A binder for this site on cytochrome c from Spirosomataceae has to meet two kinds of chemistry. The target offers a hydrophobic stretch near its N terminus, followed by helices on which isoleucine, valine and leucine lie among amides and charged groups. The problem is to cover the nonpolar surface while giving its polar neighbors suitable partners.

Target sequence: MNKYLKVPVLVLSALFLLSSCQSAEQIKLEQYYIGGKVIYEQNCANCHQKDGKGLQNLYPPLAGSDYLQNKAQVIRVIKNGLTGAIKVNGKIYNQPMPANSQLQNLDIAEVVTYIYNEWANEKEITTVEEVEKALKQP

The starting design is a 65-residue minibinder with two helices: LILLHIEHIEMRKKIRDFFHEKRERARKRGGSEEEREELLEEEQKMLLKLDKIFKILEIIYILLN

Modelled complex:
């Protein structure tokens, strides 16, 4: 009787410790996702649309976009804007994207986390440190 | 046991909504990045403590029944 009770307690204690680590990571992902969605809706959705599909010929999609393969470049484009022709999924887009100079590094980390979670199947945050590193590159 | 889980979910939501509102107000008034990071950390600490308390309560319930 008593040894059967001790074994479940040990197993539950081990699961508790493991759940605490996973809970912290999941909390952070949810925090960044919620904040990033607000930023996306306020700053990005007018062009890229709420569903991330863009507008044909004017604004490229984010959903299913091959441009998302280079996250550091996406970070720089969000901050600094983009001019000139680009190719997304084989199509040419030449509508300028305005800068978002008002966005702080945490803002960019949150909106990039949202974009990649929604449309690139990433289950981890983009950190403020990643944003800082990307913005130091030309 | 079901009631314990419902209470956990409701308290978790209240904490998340409270801190989300605080961070959004800070962002709108141009609050510093450090202020918002501190709010994120404070929220995380509270949720981890809440989750720990409810896991302990669940273990106690299972052992008594």
């Amino acid at each position: 009787m008593n040894k059967y009770l001790k074994v479940p307690v040990l197993v539950l204690s081990a699961l508790f410790l493991l759940s605490s680590c996973q809970s912290a990571e999941q909390i952070k992902l949810e925090q960044y996702y919620i904040g990033g969605k607000v930023i996306y809706e306020q700053n990005c959705a007018n062009c890229h649309q709420k569903d991330g599909k863009g507008l044909q010929n004017l604004y490229p999609p984010l959903a299913g976009s091959d441009y998302l393969q280079n996250k550091a470049q996406v970070i720089r484009v969000i901050k600094n804007g983009l001019t000139g022709a680009i190719k997304v999924n084989g199509k040419i887009y030449n509508q300028p994207m305005p800068a978002n100079s008002q966005l702080q590094n945490l803002d960019i980390a949150e909106v990039v986390t949202y974009i990649y979670n929604e449309w690139a199947n990433e289950k981890e945050i983009t950190t403020v440190e990643e944003v800082e590193k990307a913005l130091k590159q030309p | 046991l079901i009631l314990l889980h419902i209470e956990h979910i409701e308290m978790r939501k209240k904490i998340r909504d409270f801190f989300h509102e605080k961070r959004e107000r800070a962002r709108k008034r141009g609050g510093s990045e450090e202020e918002r990071e501190e709010l994120l950390e404070e929220e995380q600490k509270m949720l981890l403590k809440l989750d720990k308390i409810f896991k302990i309560l669940e273990i106690i319930y299972i052992l008594l029944n």

All structures and effects on binding described here are computed predictions, and none has been measured. Each design is compared with the parent sequence, meaning the best design up to that point.

## Design 1: R12K

The predicted effect of R12K on binding is strongly favorable. In the binder's first helix, Arg12 forms a salt bridge with target Glu30, whereas Lys12 hydrogen-bonds to target Gln22 and the backbone of Ser20. Binder His5 and His8 also gain contact with target Ser20, and binder Asp51 with target Cys21, while binder Leu48 leaves target Ala24. Since the charge is unchanged, the benefit may come from a shorter side chain letting the binder settle against this segment. R12K is carried forward.

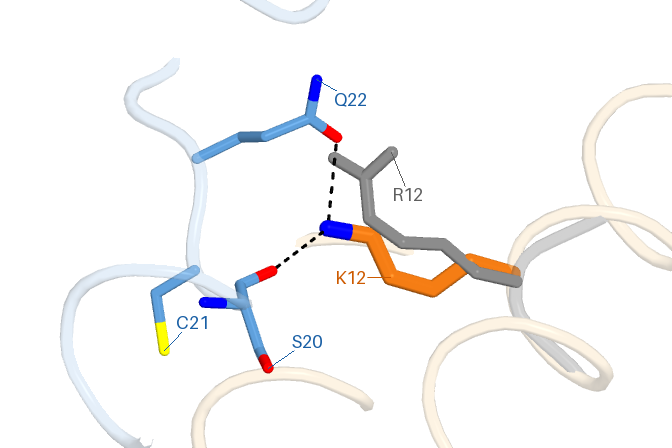
R12K beside target Ser20, Cys21 and Gln22, with the old binder laid onto the new pose; in close-ups, the old side chain is gray, the new one orange and target residues blue. Each close-up shows one of several predicted models, with close polar atoms joined by dashes; the description keeps to bonds found in a majority of the models.

## Design 2: E33D

Bearing E33D, the binder is predicted to bind with about the same strength. Glu33, in the second helix, lies along target Gln104, Asn105 and Leu106 and hydrogen-bonds to the backbone of the last two. The shorter Asp33 keeps its hold on Leu106 and makes a backbone hydrogen bond with Gln104, though binder Arg36 loses its own bond to Gln104. The parent sequence keeps Glu33.

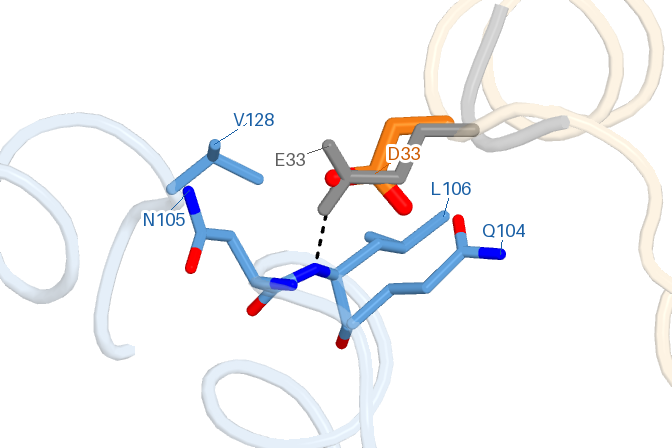
E33D with target Gln104, Asn105, Leu106 and Val128.

## Design 3: H20F

With H20F, the modelled binder appears to hold the target more tightly. His20, in the first helix, rests against target Ile34, and Phe20 reaches both Ile34 and Val38. A larger, nonpolar ring plausibly suits these aliphatic side chains better than a polar imidazole does. H20F joins the parent sequence.

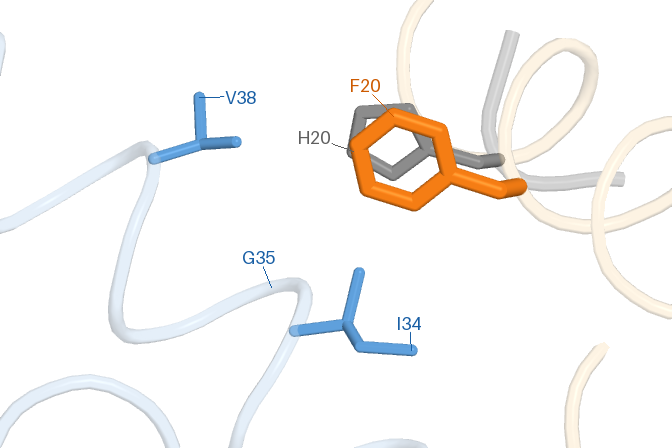
H20F with target Ile34, Gly35 and Val38.

## Design 4: E33D

Introduced into the Phe20 parent sequence, E33D has essentially no effect on predicted binding. Asp33 hydrogen-bonds to the backbone of target Asn105 and Leu106 but lies against only Leu106. Binder Arg36 again loses target Gln104, this time gaining a salt bridge with Glu110. Either acid seems able to engage this backbone, and Glu33 stays.

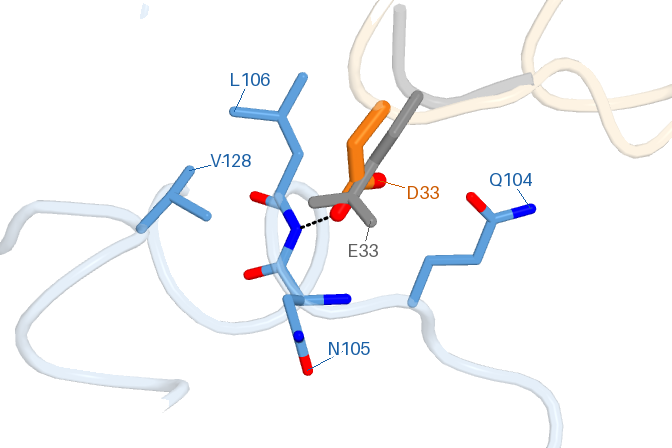
E33D in the Phe20 background, with target Gln104, Asn105, Leu106 and Val128.

## Design 5: R36E

The R36E variant is predicted to be a much weaker binder. From the second helix, Arg36 hydrogen-bonds to target Gln104, leans on Leu106 and forms a salt bridge with Asp107. Glu36 loses all three and puts a negative charge near Asp107, so repulsion probably compounds the loss. Binder Arg23 and Arg27 gain salt bridges with target Glu110, but Arg27 gives up its bond to Gln42. Arg36 is retained.

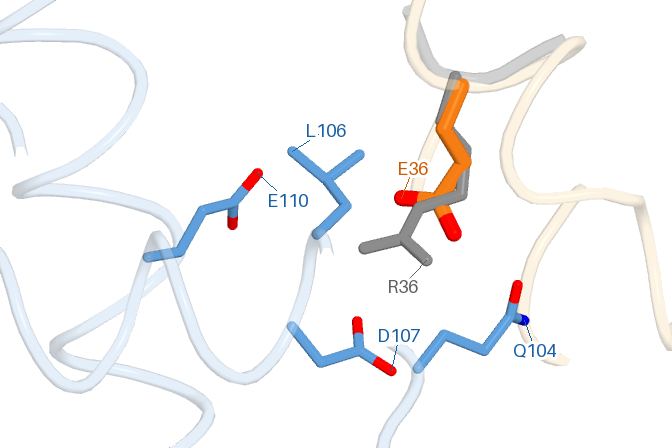
R36E with target Gln104, Leu106, Asp107 and Glu110.

## Design 6: L40M and L47Q

Together, L40M and L47Q have a favorable predicted effect on binding. Both lie in the second helix. Met40 keeps leucine's contacts with target Gln31 and Leu106, including a backbone hydrogen bond to Gln31, and also reaches Tyr32. Gln47 lies against target Ile27, as Leu47 does.

Elsewhere, binder Arg16 gains contact with target Ile34, Lys12 trades its bond to target Ser20 for closer contact with Gln22, and Phe20 loses target Val38. Methionine's flexible reach may help, but neither mutation is tested alone, so the credit belongs to the pair. Both are carried forward.

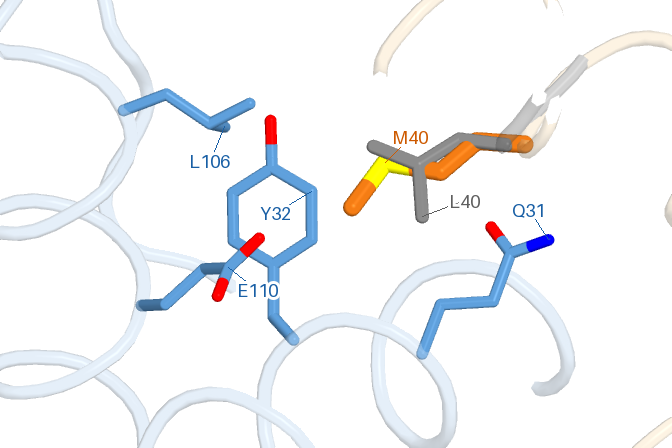
L40M with target Gln31, Tyr32, Leu106 and Glu110.

## Design 7: Q47R

With Q47R, the binder's predicted strength is about unchanged. Arg47 keeps the contact with target Ile27 and adds a hydrogen bond to Gln22 and a salt bridge with Glu30. Binder Arg16, however, loses nonpolar contact with Glu30. The new polar bonds may only repay the cost of taking these groups out of water. Gln47 stays.

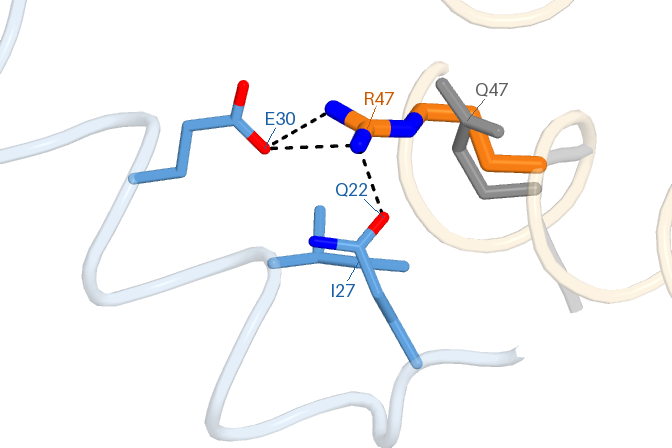
Q47R with target Gln22, Ile27 and Glu30.

## Design 8: L1M

The modelled binder appears to bind just as tightly with L1M. Leu1, at the binder's N-terminal tip, touches target Ser13 and Leu17, while Met1 only grazes Leu17. Binder Phe20 regains target Val38, and Lys55 meets target Cys21. The terminal contact seems to matter little, and Leu1 is kept.

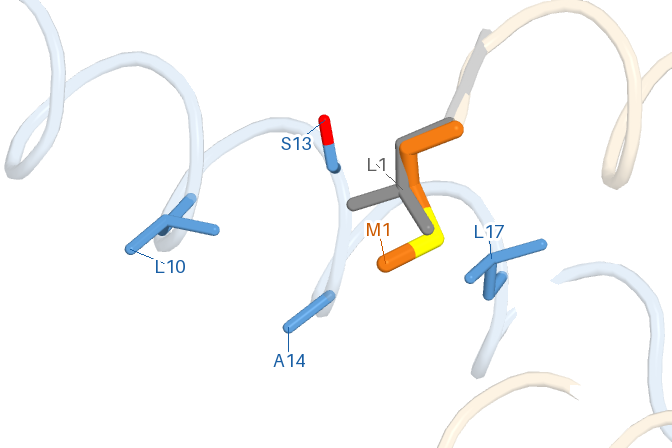
L1M with target Leu10, Ser13, Ala14 and Leu17.

## Design 9: R23Q

R23Q severely impairs predicted binding. Arg23, in the first helix, makes only glancing contact with target Gln31 and Ile34, yet with Gln23 the complex cannot be modelled reliably. Such light contacts do not explain the result. The positive charge might complement nearby target acids or support the binder's own fold. Arg23 remains.

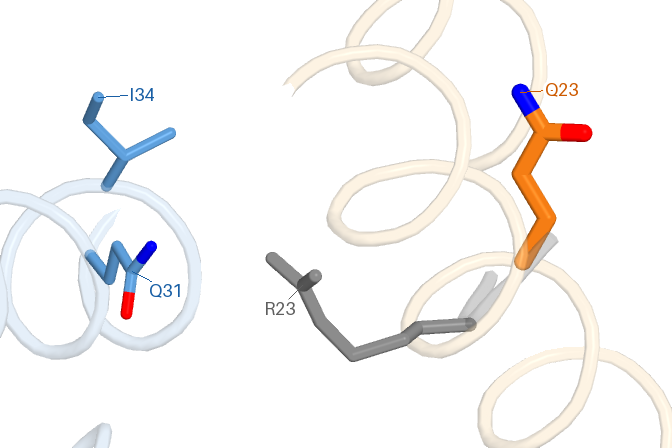
R23Q with target Gln31 and Ile34.

## Design 10: H5Q

The H5Q variant is seemingly no different as a binder in the prediction. His5, early in the first helix, lies against target Phe16 and Leu17 and hydrogen-bonds to Ser20, whereas Gln5 merely brushes Leu18. Binder Glu58 loses target Leu17 as Ile62 picks up target Leu15. This end of the interface appears able to rearrange at little cost. His5 is kept.

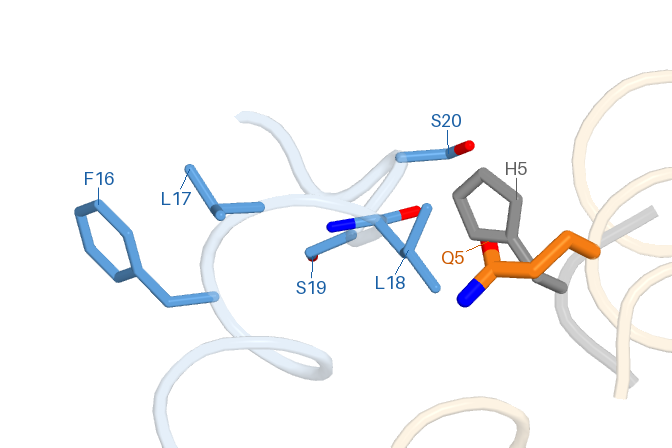
H5Q with target residues Phe16 through Ser20.

## Design 11: L50A and L64N

The combined effect of L50A and L64N on predicted binding is negligible. Neither position, both in the second helix, makes lasting contact with the target before or after mutation, which probably explains the tolerance. Binder Phe20 touches target Val38 again. The parent sequence keeps both leucines.

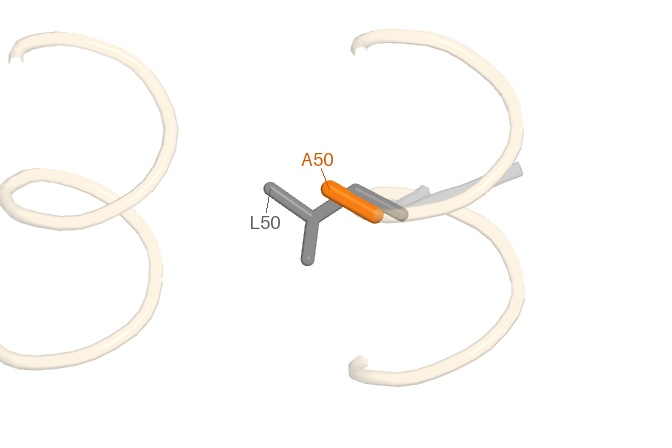
L50A, with no target residue close enough to be drawn.

## Design 12: I9N and E58D

Bearing I9N and E58D, the binder is expected to bind less strongly. Ile9 in the first helix skims target Ser20, and Glu58 in the second rests on target Leu17; neither replacement keeps a stable contact. Binder His5 and His8 also lose target Ser20, and Lys12 loses its hydrogen bond to Gln22. New contacts from binder Leu48 to target Ala24 and from Lys55 to Phe16 evidently do not compensate.

Asparagine and aspartate both favor helices less than the residues they replace, so either could unsettle this region. Neither is adopted.

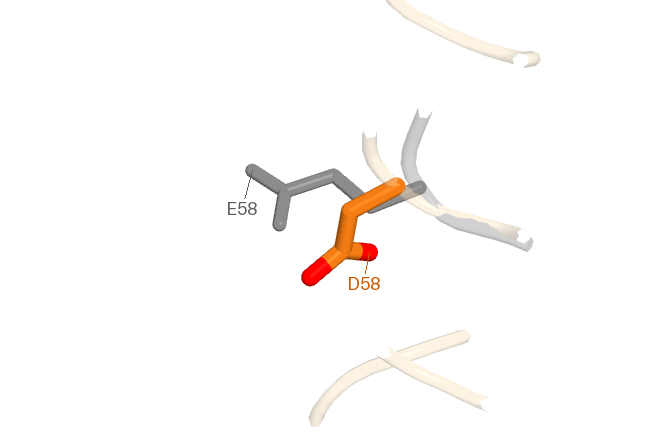
E58D, with the old binder laid onto the new pose and no target residue close enough to be drawn.

## Design 13: F20I and E37Q

With F20I and E37Q, the modelled binder appears to bind less tightly. Ile20 still meets target Ile34, and Gln37 in the second helix stays at the fringe of target Leu106 and Val128, like Glu37. The contacts therefore offer no clear explanation. Losing the broad ring would fit the earlier gain from H20F, but losing the charge at position 37 could also matter. Both mutations are dropped.

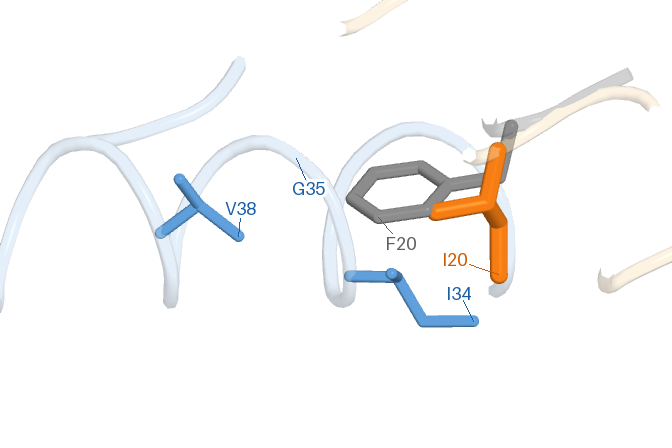
F20I with target Ile34, Gly35 and Val38.

## Design 14: M40R

M40R has no appreciable effect on predicted binding. Arg40 preserves methionine's contacts with target Gln31 and Tyr32 and adds a hydrogen bond to Gln31. It also leaves Leu106 and lies against target Lys28, a like charge. Binder Arg36 gains a salt bridge with target Glu110, and Phe20 reaches Val38. These changes may roughly cancel, and Met40 stays.

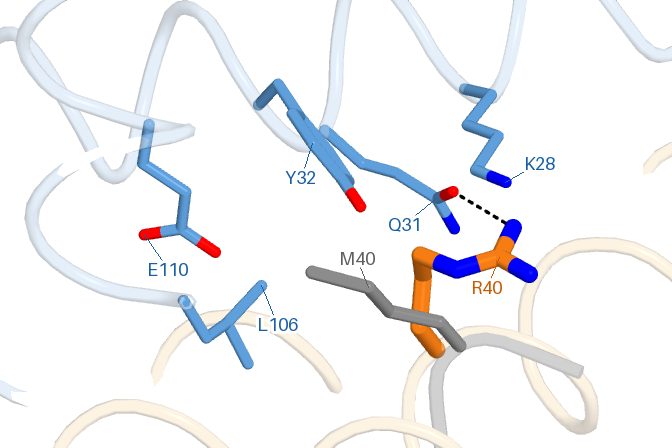
M40R with target Lys28, Gln31, Tyr32, Leu106 and Glu110.

## Design 15: R27I

The R27I variant is modelled as a far weaker binder. Arg27, in the first helix, lies against target Ile39 and hydrogen-bonds to Gln42. Ile27 has only faint contact with these and with Gly35, Val38 and Glu110. Binder Arg36 also exchanges target Gln104 for Glu110, while Phe20 and Glu24 gain target Val38. A short, branched side chain probably cannot replace arginine's combination of reach and polar tip. Arg27 is retained.

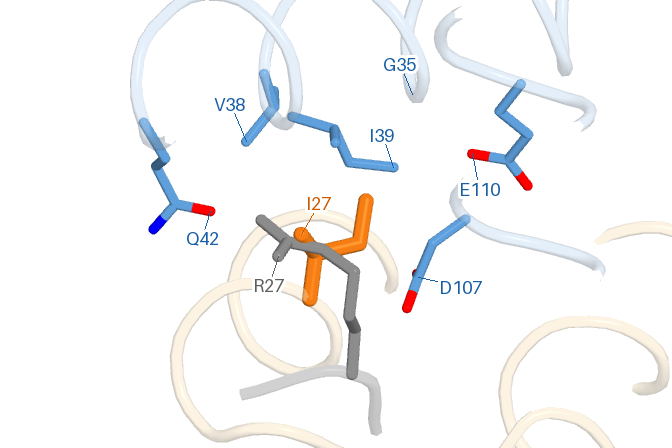
R27I with target Gly35, Val38, Ile39, Gln42, Asp107 and Glu110.

## Design 16: E43R

The predicted effect of E43R on binding is strongly unfavorable. Glu43, in the second helix, lies against target Gln31 and hydrogen-bonds to it. Arg43 loses that bond, though it touches Ile27 and Gln31 and forms a salt bridge with Glu30. Binder Lys12 and Asp51 both lose their hydrogen bonds to target Gln22, with Lys12 turning to Ser20 and binder Gln47 taking up Gln22. The new salt bridge seems to come at the expense of a better polar network, and Glu43 stays.

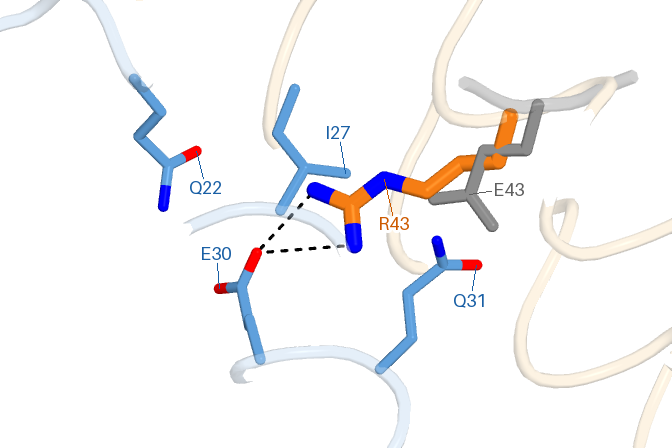
E43R with target Gln22, Ile27, Glu30 and Gln31.

## What the predictions favor

The best design overall is design 6, which carries R12K, H20F, L40M and L47Q. Its interface is modelled with confidence, and it is predicted to bind far better than the starting design.

Final sequence: LILLHIEHIEMKKKIRDFFFEKRERARKRGGSEEEREELMEEEQKMQLKLDKIFKILEIIYILLN

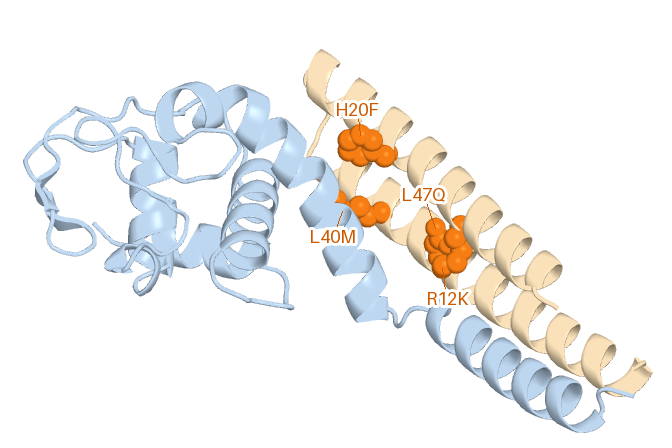
The whole final complex, with the target pale blue, the binder pale orange and side chains that differ from the start as orange spheres.

On the binder's first helix, the predictions favor lysine at position 12 beside target Gln22, a nonpolar aromatic ring at 20 against target Ile34, and a long hydrogen-bond donor, arginine, at 27 for target Ile39 and Gln42. Arg23 is worth keeping despite its sparse contacts. Arg16 pairs with target Glu30 in both the starting and final models, though it is never varied.

On the second helix, they favor a positive charge at 36 facing target Asp107 and glutamate at 43 to bond with target Gln31. Met40 with Gln47 suits the surface around target Ile27, Gln31 and Tyr32, although arginine at either position does about as well. Position 33 accepts either acid, and the changes tried at 1, 5, 50 and 64 are tolerated.

The predictions argue against reversing the charge at 36 or 43, replacing Arg23 with glutamine or Arg27 with isoleucine, and using the pairs I9N with E58D or F20I with E37Q. An added salt bridge to target Glu30 is not enough to improve predicted binding, so any new contact should be weighed against those it displaces.